The target is a GyrI-like small molecule binding domain-containing protein from Bhargavaea.

Target sequence: MKLKTVNKQFRLVGVKGTGAFEEFGTLVPKAAQEVIVRSGGIESVAGKEIAVFEPKKSHDHLEGEFYVGLLVDVPLDKVPLGMTYMEVLGHYATARGTMEDLQGLHAALLKQTMESGFHINREEYIVEVYIPADTGEEVEIYLPILSQNTAG

Starting nanobody, numbered sequentially along the chain: QVQLVESGGGLVQAGGSLRLSCAASGSSVSDLTIGWYRQAPGKQRELVAAIYVNGRTSYADSVKGRFTISRGNAKNTVYLQMNSLSVEDTAVYYCAAQGLNPEATSWAALYDIYWGQGTQVTVSS

Co-folded model of the target and the binder:
């Protein structure tokens, strides 16, 4: 499969979380419940939810930040209490797959990204967009990448 | 675990050359993606050169044609040959390893990165 890259902007209204990277599988769904409680009246783009994650910057970097929320297509100047409007803009490697194999999708995309001559831009967020589907959720992953010319 | 030790830095006159070494332990360099990064005072760390598991290499535009990254499997070491050095190349140079376990079952393990301690390169005019 050829690596797909894009420049893309995401707008979201969400809640901030922090914690150990190893606990994100527990912390992110908990934050998603908080989004449901707080987000009354906000309509996401096509029912899509979004999470953005601080990348791990070193082996000893054990805790990070994330935001979980609703994907929106226009800026919001008023947001519910406890939520934040934010914009994320970057250059990404991307792949789409099922939530049942989210870890496998991350692993495959990372491997392909590195083998194609790119490195993760660890100063930008990793993005997951969750897409409702008739048999379950699908996910698009966006890995922020550094632009490089390759020689080989 | 993976450990990386840089060596080969020092003081060199402009126009000169240095060869940096990144000695790895805990894994074979042929199983790792190794990047050389540099950080000048007051600047962000930047990727300078990389060698990937499949053997491909990449370079920042600022060093293309002057720097060469290579892999010495017998010594389990990645090298950065730096030629035609200028004052703008003065920095601490770090090697880093990533892509260590594509079968990792946690986010933290999958996106992990190991850094060496750094080696100083100073280019005098």

All structures and outcomes here are computed predictions, not experimental measurements.

## Candidate 1

What do Q98E and I113L, both in the binder's CDR3, do to the starting design?

It ranks worse, so the start remains the running best. Glu98 turns a hydrogen bond with target Arg122 into a salt bridge but loses contact with target Met114, as do binder Thr33 and Tyr52. Leu113 lets go of target Ser58. The lost packing may outweigh the new charge pair.

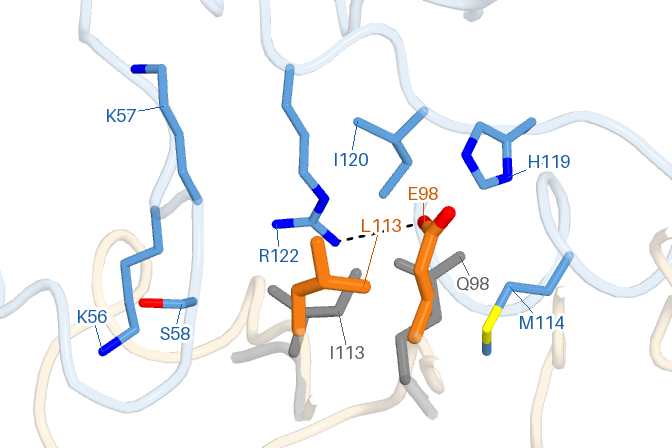
Q98E and I113L near target Ser58, Met114 and Arg122, with old side chains gray, new ones orange and target residues blue. Throughout, dashed lines are the polar contacts of just the one model drawn; the text counts only contacts that most of the models share.

## Candidate 2

How does the combination S28T, R56N, S58G and Q98D fare?

It ranks about the same and is not kept. Aspartate at 98 forms a salt bridge with target Arg122 while still touching Met114. In CDR2, the shorter Asn56 loses the hydrogen bond to the backbone of target Glu115, possibly offsetting that gain.

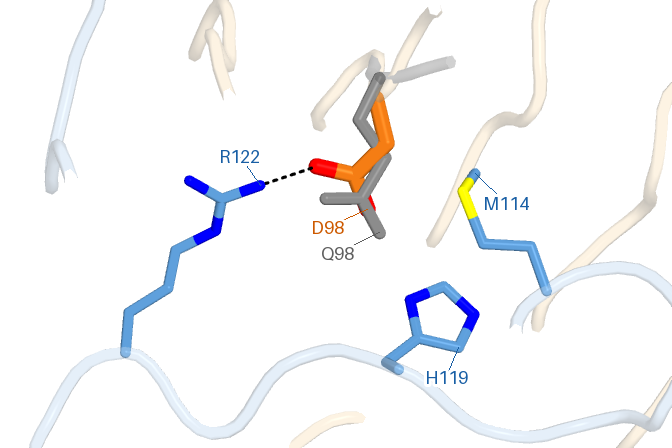
Q98D beside target Met114, His119 and Arg122.

## Candidate 3

What follows from T57Y in CDR2 with A108Y, L110F and D112P in CDR3?

The candidate ranks far worse and is dropped. No reliable pose emerges, so its contacts are unknown. Proline cannot reproduce Asp112's salt bridge to target Lys56, and the new rings may crowd the loop.

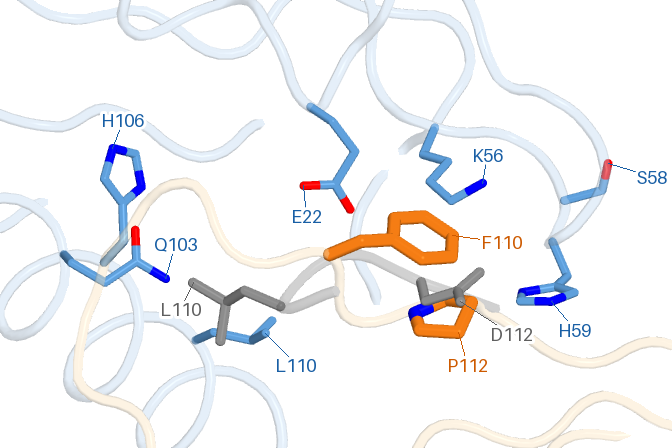
L110F and D112P laid onto the earlier pose, near target Lys56, His59 and His106.

## Candidate 4

Where do R56L, S58Y, S106R and Y111L leave the design?

It ranks far worse, and the start stays. In CDR3, Tyr111 hydrogen-bonds to target His106 and rests against target Leu110, Ile126 and Leu143. Leucine, lacking the ring and hydroxyl, retains only Leu110 among these partners. That is a plausible cause, though binder position 56 also loses its hydrogen bond.

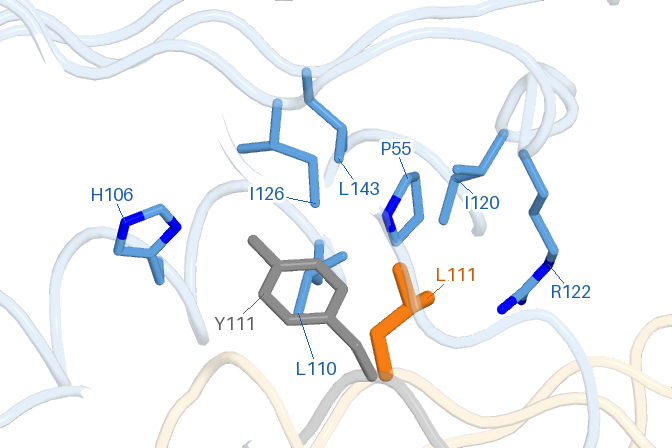
Y111L among target His106, Leu110, Ile126 and Leu143.

## Candidate 5

What happens when W107R and I113E put charges into CDR3?

The result ranks far worse and is set aside. Arg107 pairs with target Glu128, and Glu113 with target Arg122, but the pose shifts. Gone are tryptophan's contacts with target Phe21, Phe24, Phe53 and Ile126, and position 113's backbone bond to target His59. Salt bridges seem poor compensation for that hydrophobic fit.

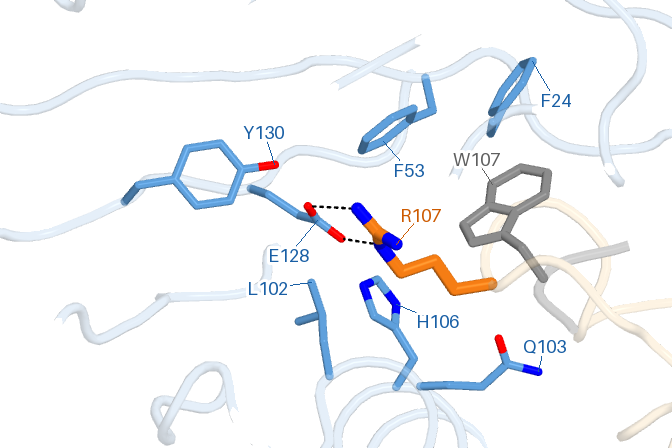
W107R with target Phe24, Phe53, His106 and Glu128.

## Candidate 6

How do the smaller CDR3 side chains of D112S and I113V compare?

Together they rank far worse, and neither is kept. Serine still touches target Lys56 but loses aspartate's salt bridge to it and hydrogen bond to target His59. Valine holds the backbone bond while losing target Ser58. The missing carboxylate may be the larger cost.

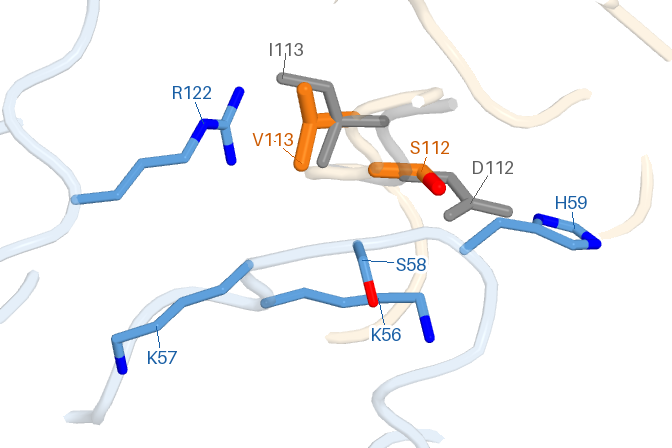
D112S and I113V along target Lys56, Lys57, Ser58 and His59.

## Candidate 7

What is the effect of N54T, T57A, L110Y and Y114W?

The ranking is essentially unchanged, so the start remains. In CDR3, Tyr110 trades target His106 and Leu110 for Gln103, while Trp114 preserves tyrosine's packing and hydrogen bond with target His59. Both positions appear to tolerate these rings; the CDR2 changes involve only glancing contacts.

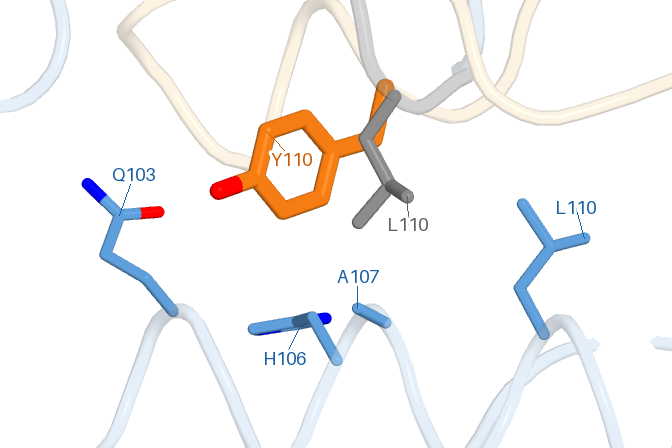
L110Y beside target Gln103, His106, Ala107 and Leu110.

## Candidate 8

What comes of adding acids to CDR3 through G99D and A109E?

This candidate ranks better and becomes the running best. Ala109 has no lasting contact, whereas the longer glutamate reaches target Phe21 and Glu22. That packing may outweigh repulsion from Glu22. Asp99 has no steady partner, but an indirect contribution cannot be excluded.

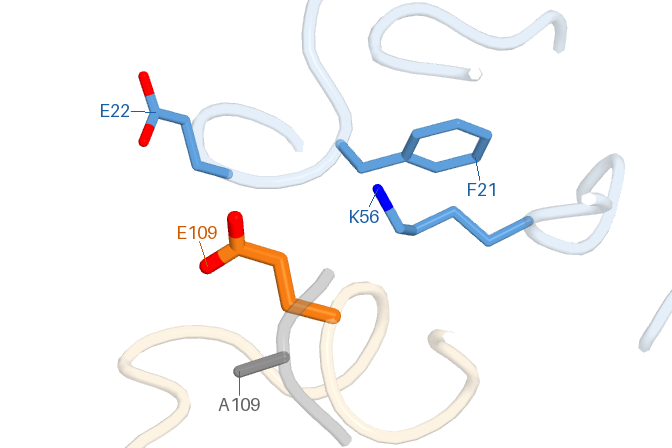
A109E near target Phe21, Glu22 and Lys56.

## Candidate 9

With those acids in place, how do S58A, N101R, E109Y and Y114N perform?

They rank worse and are discarded. Tyr109 retains glutamate's partners and adds target Lys56, which suggests no obvious penalty. Asn114, however, loses tyrosine's hydrogen bond to target His59, a possible explanation.

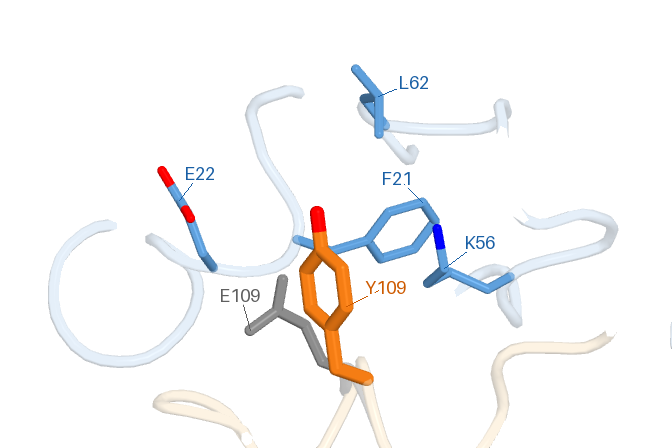
E109Y with target Phe21, Glu22, Lys56 and Leu62.

## Candidate 10

What results from Y52F, Q98E, T105S and I113L?

The design ranks better, and all four changes carry forward. In the running best, Gln98 only grazes the target; Glu98 forms a salt bridge with target Arg122 and hydrogen bonds to His119 and the Ile120 backbone. The CDR2 ring at 52 moves from target Met114 and Glu115 to Gly117, Phe118 and His119. Contacts at binder 105 and 113 are unchanged. Q98E and I113L rank worse in candidate 1, so their value apparently depends on the surrounding sequence.

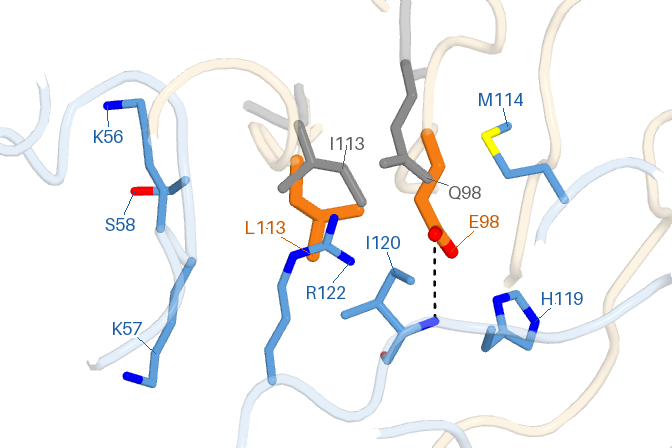
Q98E and I113L near target Lys57, His119, Ile120 and Arg122.

## Candidate 11

What if F52Y and L113I restore two starting residues?

The pair ranks worse, leaving the running best intact. Tyr52 gains a hydrogen bond to target His119 but loses Phe118, and Ile113 adds target Ser58. Nearby, binder Val53 loses target Met114 and Glu115. With gains elsewhere too, the contacts offer no clear explanation.

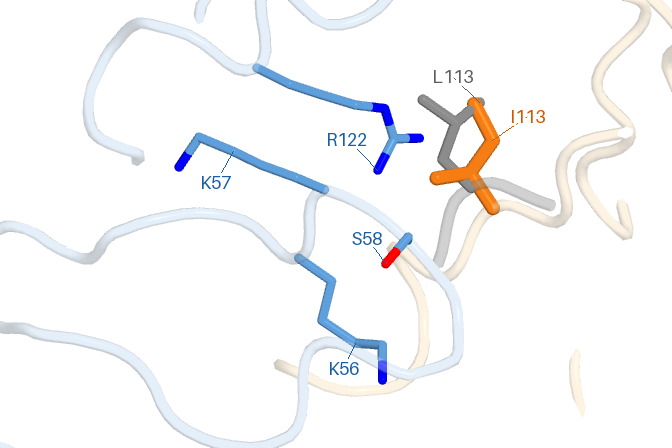
L113I beside target Lys56, Lys57, Ser58 and Arg122.

## Candidate 12

How does F52Y fare alongside Y59Q, P102T and E103D?

This set ranks better and becomes the running best. Tyr52 keeps phenylalanine's contacts with target Gly117, Phe118 and His119, while the other changed residues touch the target faintly or not at all. Binder Glu98 gains packing against target Ile120 but loses its bond to His119. These small shifts do not account for the improvement.

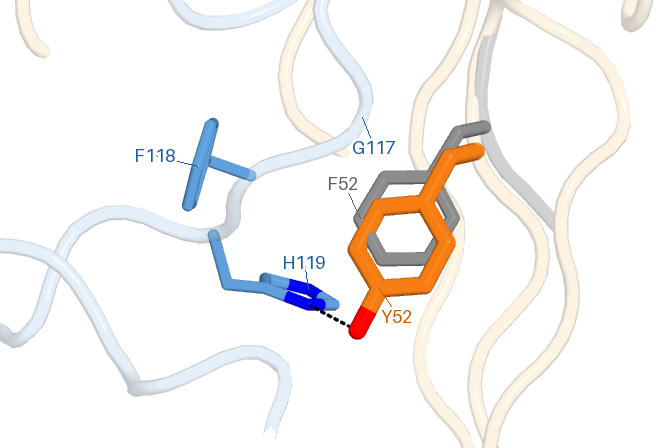
F52Y against target Gly117, Phe118 and His119.

## Candidate 13

What do S106K, L110S, L113D and Y114F, all in CDR3, bring?

The candidate ranks far worse and is rejected. Its placement is too uncertain to read contacts. In the running best, Leu110 lies against target His106 and Ala107, and Leu113 against target Lys57 and Arg122; small polar replacements probably sacrifice that packing.

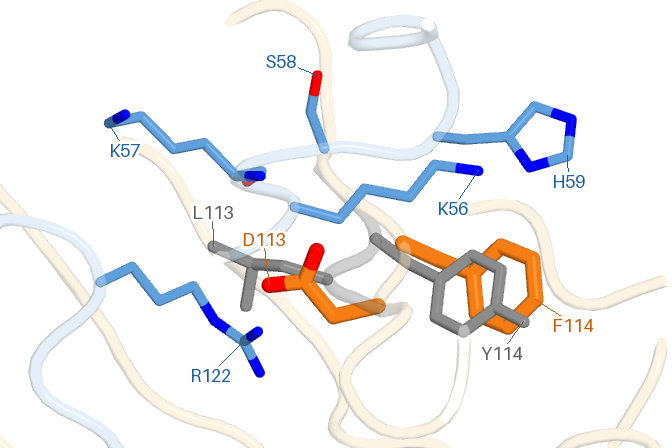
L113D and Y114F near target Lys57, His59 and Arg122.

## Candidate 14

How does the design respond to G35D in CDR1 with A108L, E109Y and L110I?

It ranks far worse, so nothing is kept. Asp35 gains a hydrogen bond to target His119, and the changed CDR3 residues retain their partners, leaving the size of the drop unexplained. Leu108 may crowd target Phe21 and Phe24, or Asp35 may repel binder Glu98, which loses contact with target Ile120.

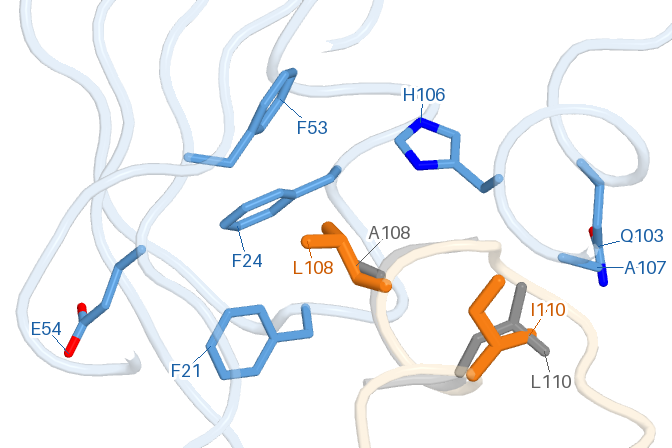
A108L and L110I among target Phe21, Phe24, His106 and Ala107.

## Candidate 15

Where does a design with N54H, S106R, W107T and Y111F land?

It ranks far worse, and the running best stands. Without a dependable pose, only the old contacts offer clues. Threonine is probably too small for Trp107's place among target Phe24, Phe53, Leu102 and Ile126, and Phe111 lacks a hydroxyl to bond with target His106.

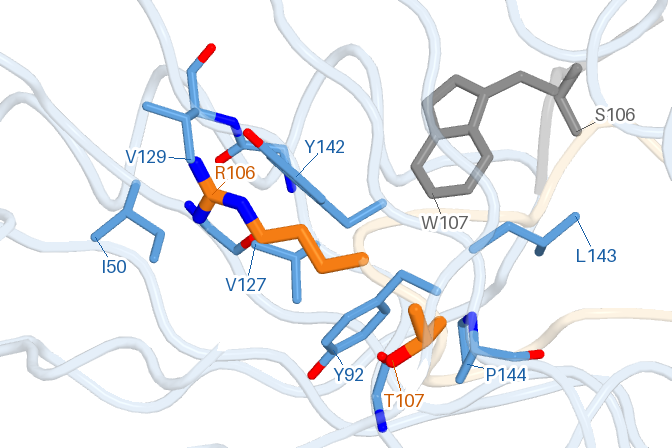
W107T and S106R laid onto the earlier pose, with target Tyr125, Val127, Glu128 and Leu143.

## What the predictions favor

The overall best is candidate 12, which ranks far better than the start and has a confidently predicted interface. It carries Y59Q, Q98E, G99D, P102T, E103D, T105S, A109E and I113L.

Final sequence: QVQLVESGGGLVQAGGSLRLSCAASGSSVSDLTIGWYRQAPGKQRELVAAIYVNGRTSQADSVKGRFTISRGNAKNTVYLQMNSLSVEDTAVYYCAAEDLNTDASSWAELYDLYWGQGTQVTVSS

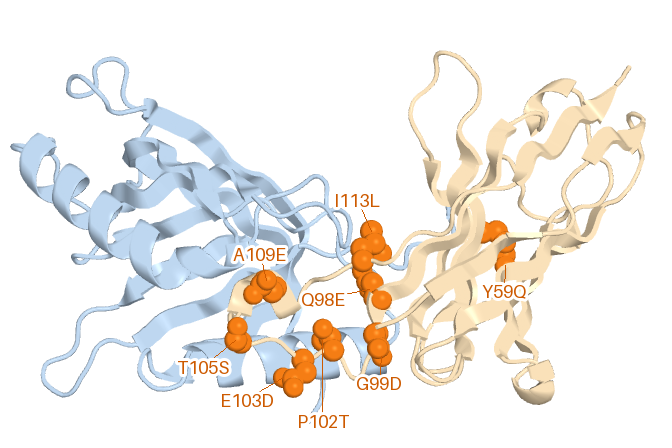
The whole final complex, with the target pale blue, the binder pale orange and side chains that differ from the start as orange spheres.

CDR3 carries most of the modelled interface, though each position's role is inferred from grouped changes. The predictions favor large aromatics at its center: Trp107 against target Phe24, Phe53 and Ile126, and Tyr111 bonded to target His106. Around them, they favor a small residue at binder 108, glutamate at 109, and a hydrophobic or aromatic side chain at 110.

Along target Lys56 to His59, the preferred binder residues are aspartate at 112, leucine at 113 with its backbone bond, and an aromatic capable of hydrogen bonding at 114. Binder Glu98 suits target Arg122 in the later designs, and either phenylalanine or tyrosine at binder 52 can cover target Gly117 to His119.

The predictions disfavor combinations that replace binder Trp107 or Tyr111, remove the acid at 112, enlarge 108 or put an acid at 113. A new salt bridge does not by itself ensure better predicted binding, especially when hydrophobic packing is lost.